Side-chain swaps in a minibinder against a Nocardia cupin domain protein

The starting design was an 80-residue helical minibinder, modelled with its first and third helices lying against a cupin domain-containing protein from Nocardia. All structures and outcomes here were computed rather than measured, so every statement about binding is a prediction.

Target: MTETTSTAAQARIFQAQHQDKPWGHESIFAVVDGKYVGKVLHVRSGHALSLQKHLQKEETIFVLSGKARVDYGRTETDLASEELGPDDVIHIPARAVHRVTAITDVVMVEASTADPGWREDIVRFDDRYGRKGRTEP

Starting design: QSLMEEWIVLVRNAIERLEEVGGEDPLAQSAIAKGEAIIASAERSGEDDEEAIEQLASVWRELAREKDRVQREQAAAERR

Here is the predicted structure of the unmutated complex.
């Protein structure tokens, strides 16, 4: 077996970046600026992400384990709800309102766009943990 | 809240973030001034002006790129 070593490009091995959240934690395992972000979200039973949208970011979320409720719609006052379990997927285009609530402990995998500003691309309508205060009228 | 109003908020936040990390950097100041001018123009143009919304989105990305650049340059300078 012949191994070839290149001095131009090389694989990088690293640990995912851990980030504590009021609802659990996430592990960010991919950040390729201008291309994509990959995360694993661990949401504790009974906790929820904020009701939110992104103005530019598009994302797809795959449920790896557990059960969640997703509230979603075009506006924060006109929401549908669905239960999602393992292998279920929701695609959330830019400007789509959404909120994920963990019915059990849930593990989800997110693939999303990484345009400049993706870390701050959020409009929060409601948040249980005080990050945006109260629901807007 | 119209889409334009939401974009204006994001651009204002991006200006504030960039001012916090390196408000004295000439390129950052240029991007901030551009962001402020585009907000002012958008506020005059009405809620559904697609061209104004595109300008807001474009300058928001520029502000985000400048913030990343300034932070990288500061991290490199601190190692010296």

On binder helix 1, L3 rested against target R95, E6 formed a salt bridge with target K53, and W7 and L10 leaned on target L55. On helix 3, W60 touched target Q56, G117 and D121, while R61 hydrogen-bonded to Q56. R61, A64 and R65 surrounded target P116, and K67 paired with target E120. Each candidate carried one swap in the binder and was compared with the reference, the best design up to that point.

The first candidate, A64V, enlarged the helix 3 alanine that sat against target P116. Predicted affinity decreased. The valine met target G117 instead, and binder R65 lost P116 while R61 packed less against Q56. Helix 1 gained contacts, including some from N13 to target G133 and T135, but the branched side chain probably disturbed the seating of helix 3.

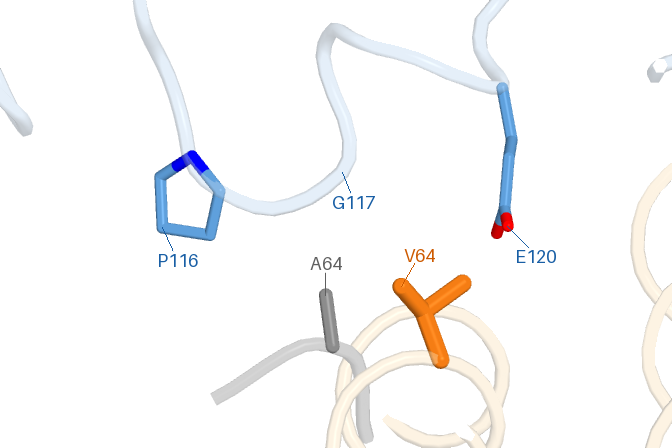
A64V beside target P116, G117 and E120, with the old side chain in gray, the new one in orange and target residues in blue. The close-ups each come from a single predicted structure, whose polar contacts are dashed; the description keeps to bonds found in a majority of the models.

L10R put a charge in place of the helix 1 leucine that lay on target L55. Predicted affinity fell sharply, and the complex could not be modelled with confidence. A long, charged side chain is likely a poor substitute in a hydrophobic contact between leucines.

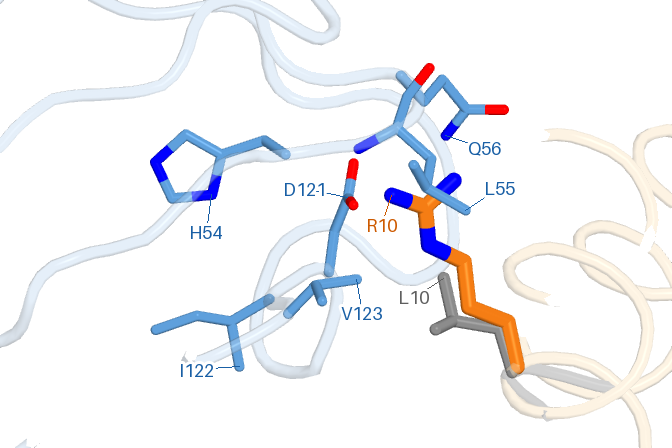
L10R, laid onto the earlier design's pose, near target L55, Q56, D121, I122 and V123.

A14M lengthened a helix 1 alanine that had no consistent contact with the target. Predicted affinity increased, and this candidate became the reference. The methionine reached target E120, as binder R17 and W60 now did too. Its flexible, nonpolar chain plausibly filled vacant space along the glutamate's aliphatic stem.

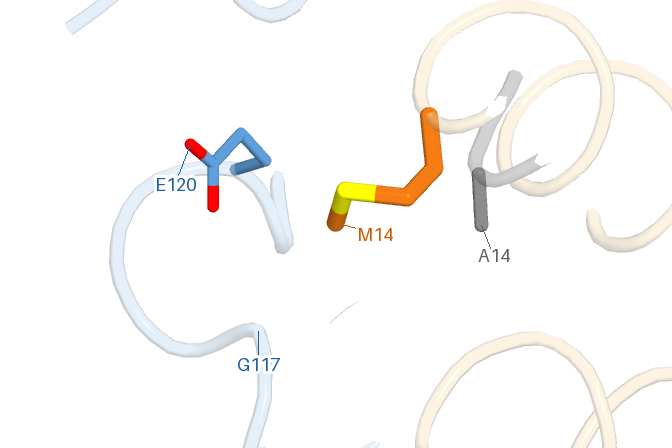
A14M with target G117 and E120.

In R61H, histidine replaced the helix 3 arginine that hydrogen-bonded to target Q56 and lay against Q56 and P116. The result was a decrease in predicted affinity. Histidine kept all of these interactions, so the contacts do not explain the loss.

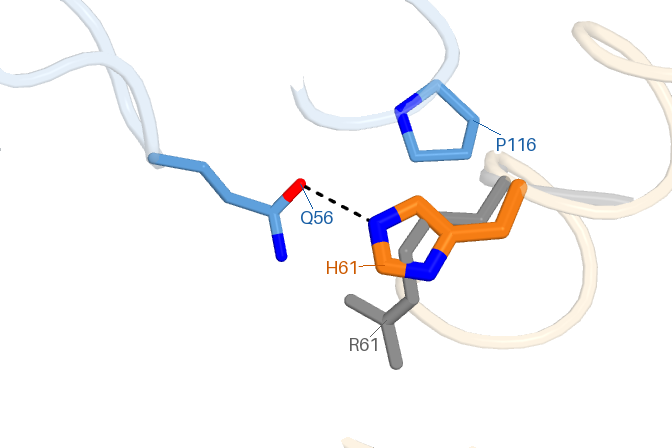
R61H with target Q56 and P116.

A64M placed a long, flexible side chain where alanine touched target P116. Predicted affinity dropped steeply, and no reliable binding arrangement emerged. Together with the valine result, this suggested that there was little room between helix 3 and the target loop.

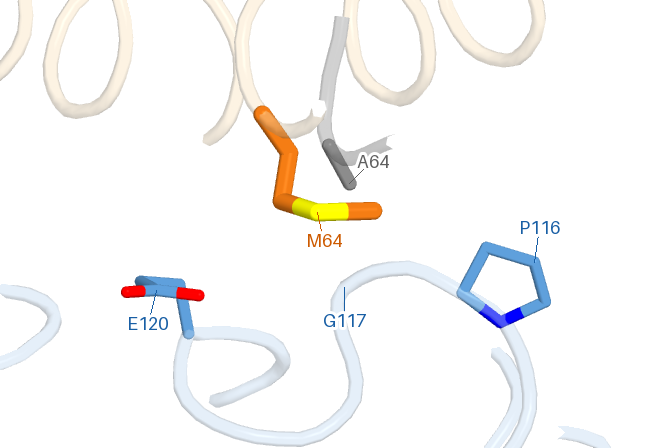
A64M with target P116, G117 and E120.

R72D reversed the charge of a residue farther along helix 3 that made no lasting target contact. Predicted affinity was essentially unchanged. The aspartate also stayed clear of the target, which probably left its charge with little influence.

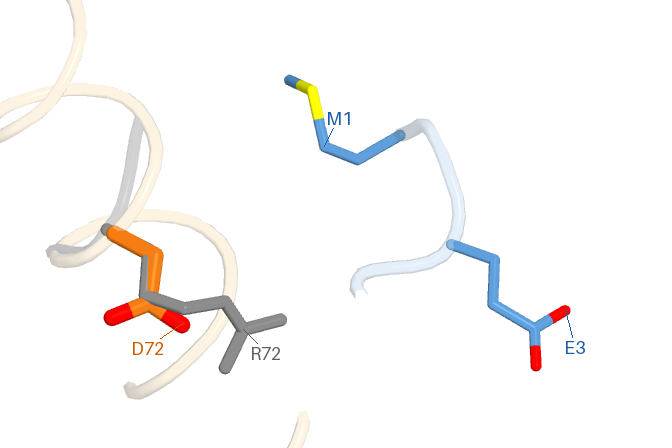
R72D with target M1 and E3.

R61E reversed the charge of the arginine that engaged target Q56 and P116. Predicted affinity held about level. Glutamate preserved the hydrogen bond to Q56 and the contact with P116, although it came close to the like-charged target D115. Elsewhere, binder R17 gained a hydrogen bond to target T135. A positive charge at position 61 appeared dispensable.

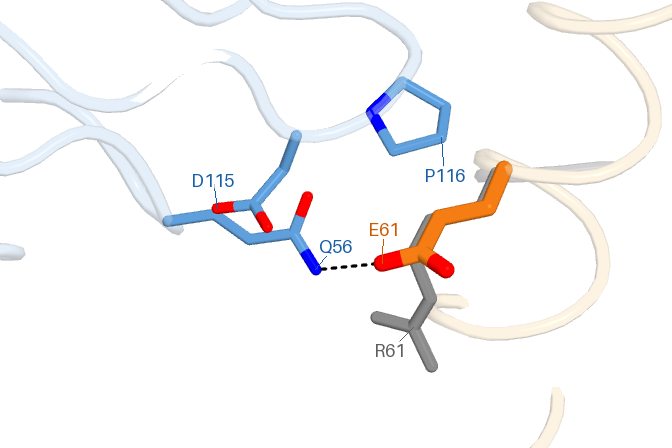
R61E with target Q56, D115 and P116.

M14H exchanged the methionine lying along target E120 for histidine. A large decrease in predicted affinity followed. Histidine hydrogen-bonded to E120, but the methionine's packing was gone, as was the contact of binder W60 with E120. A rigid, polar ring seemed to suit this space poorly, even with a hydrogen bond to offer.

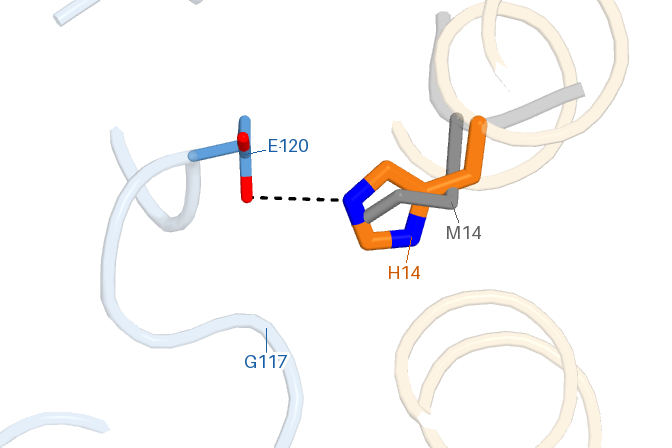
M14H with target G117 and E120.

E6D shortened the helix 1 glutamate that formed a salt bridge with target K53. There was no appreciable change in predicted affinity. Aspartate maintained the bridge and also touched target L55 and V123, suggesting that either acid could serve.

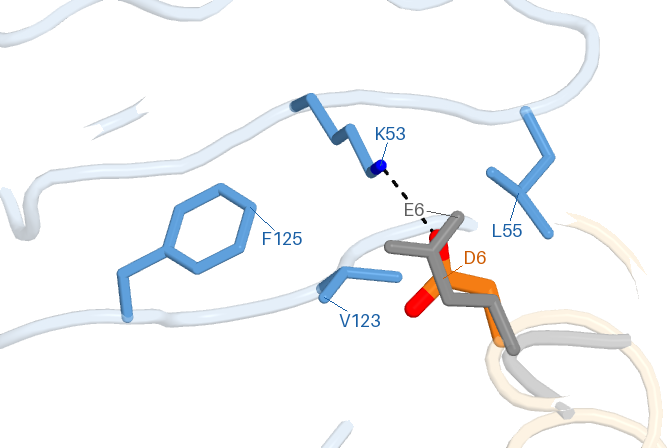
E6D with target K53, L55, V123 and F125.

R61Q substituted a neutral amide for the arginine bonded to target Q56 and resting on P116. Predicted affinity stayed about the same. Glutamine reproduced both the hydrogen bond and the packing, consistent with a position that accepts flexible polar side chains regardless of charge.

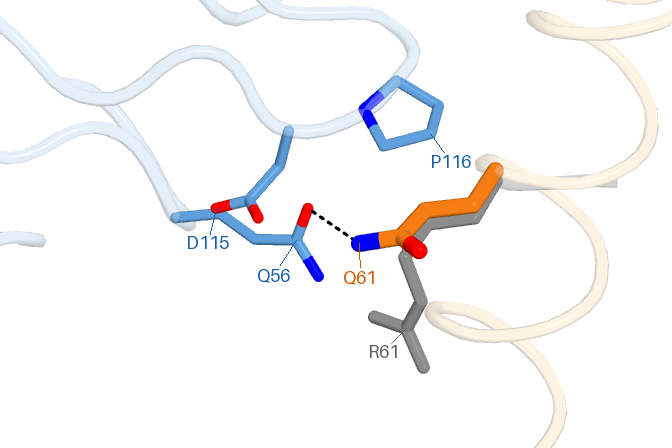
R61Q with target Q56, D115 and P116.

R72L put a hydrophobic residue in place of the arginine that stood clear of the target. The swap left predicted affinity much as it was. Leucine found no steady partner, presumably because the position lay outside the binding surface.

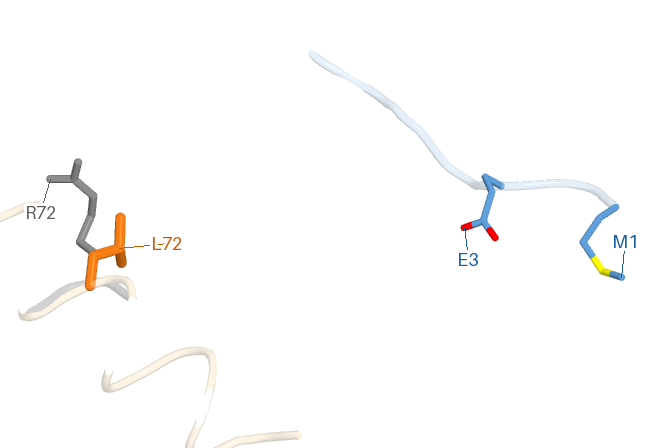
R72L with target M1 and E3.

E6I replaced the acidic partner of target K53 with a branched hydrocarbon. Predicted affinity decreased greatly, and the binder's placement became uncertain. Since aspartate had been tolerated, loss of the salt bridge was the likely cause.

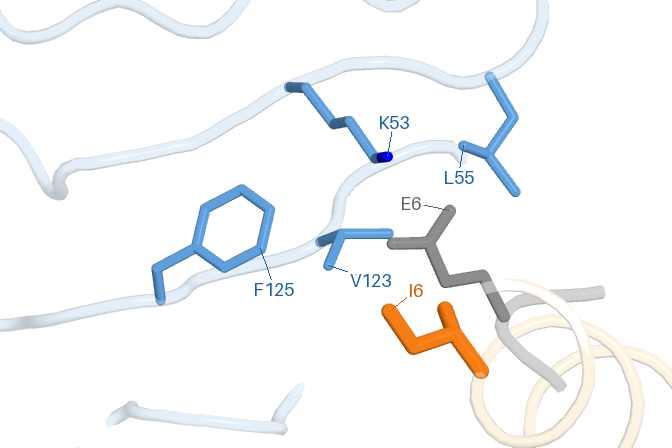
E6I with target K53, L55, V123 and F125.

R72W introduced a large aromatic ring at the same helix 3 arginine that lacked a target partner. Predicted affinity scarcely moved. Even tryptophan made no persistent contact, so neither charge nor bulk seemed to matter there.

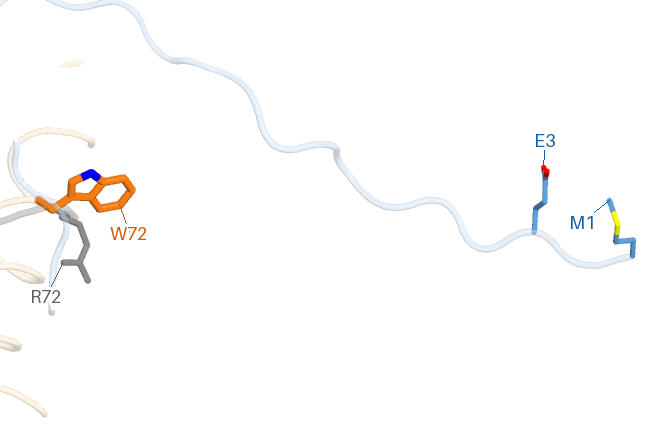
R72W with target M1 and E3.

With R61L, a nonpolar side chain took over from the arginine that touched target Q56 and P116. Predicted affinity declined markedly. Leucine still lay on P116 but lost Q56 altogether. The hydrogen bond was therefore probably important, although histidine had shown that keeping it was not sufficient.

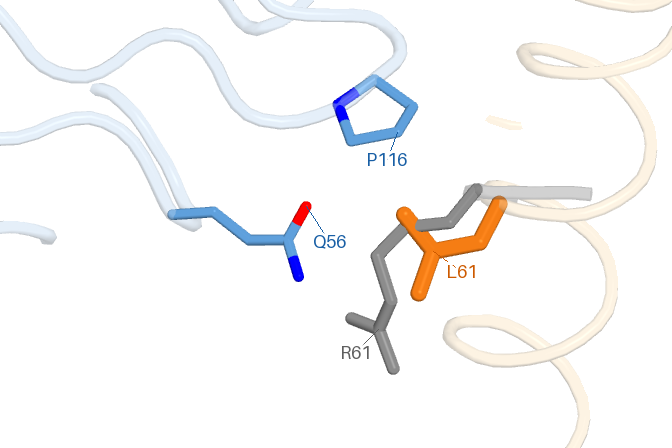
R61L with target Q56 and P116.

W60F reduced the helix 3 tryptophan that, in the reference, hydrogen-bonded to the backbone of target P116 and contacted G117, E120 and D121. Predicted affinity rose, and the candidate, which retained M14, became the new reference. Phenylalanine stayed against G117 and E120 but gave up the hydrogen bond and D121. The smaller ring may have fitted more comfortably, though the contacts alone do not account for the gain.

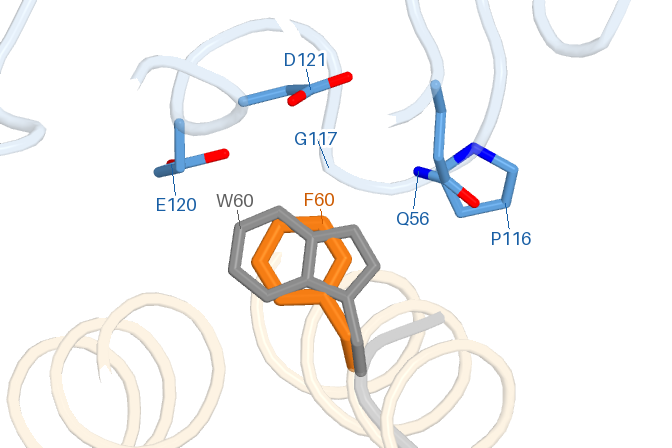
W60F with target Q56, P116, G117, E120 and D121.

A64L set a leucine in place of the alanine against target P116. Predicted affinity showed a large decrease. Leucine touched both P116 and G117, and helix 1 gained packing on target K53, L55 and V123. However, binder R61 lost Q56, hydrogen bond included, and R65 lost P116. As with valine, the added bulk apparently pushed neighboring residues off their partners.

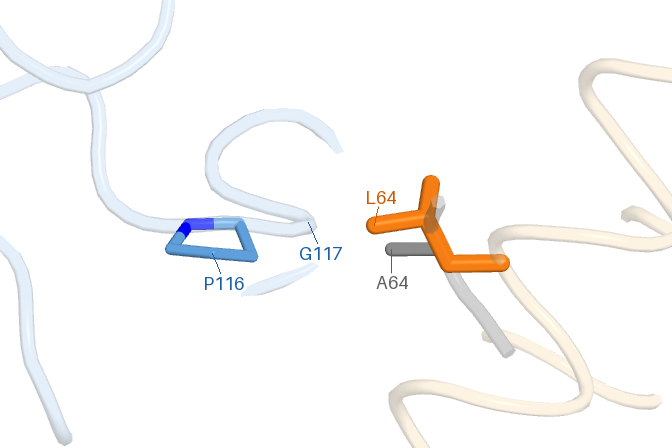
A64L with target P116 and G117.

R65Q removed the charge from another helix 3 arginine that leaned on target P116. Predicted affinity remained comparable, and the swap was not carried forward. Glutamine made the same contact, which probably depended on the side chain's carbon atoms more than on its charged tip.

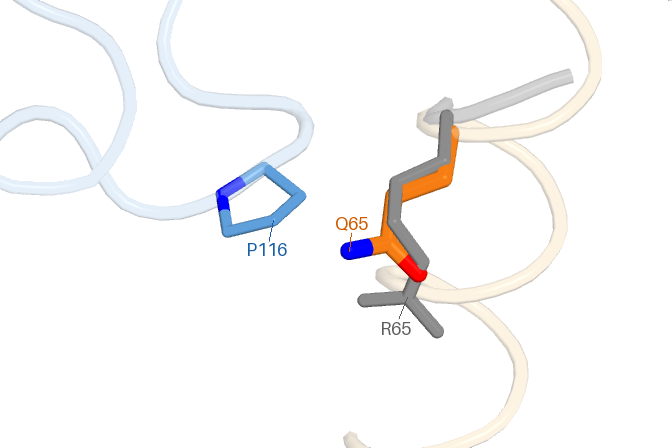
R65Q with target P116.

The best design overall combined A14M and W60F. Its predicted affinity was far higher than that of the starting design, and its interface was modelled with confidence.

Final design: QSLMEEWIVLVRNMIERLEEVGGEDPLAQSAIAKGEAIIASAERSGEDDEEAIEQLASVFRELAREKDRVQREQAAAERR

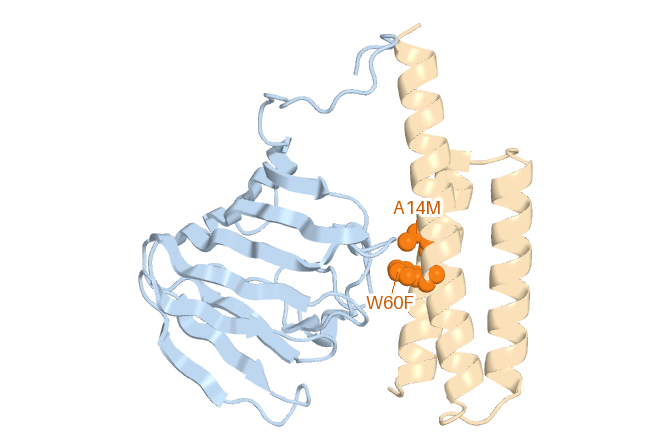
The final complex, with the target in pale blue, the binder in pale orange and the side chains that differ from the start as orange spheres.

On helix 1, the predictions favored an acid at position 6 for target K53, leucine at 10 against target L55, and methionine at 14 along target E120. On helix 3, they favored phenylalanine over tryptophan at 60, against target G117 and E120, and a small alanine at 64, against P116. Position 61 was best served by a flexible polar residue (arginine, glutamine or glutamate) able to hydrogen-bond to target Q56. Position 65 accepted arginine or glutamine, and position 72 tolerated every swap tried. Binder L3, W7, R17 and K67 also contacted the target in the final model but were never varied.

The predictions argued against a hydrophobic replacement for the acid at 6, arginine at 10, histidine at 14 or 61, leucine at 61, and added bulk at 64.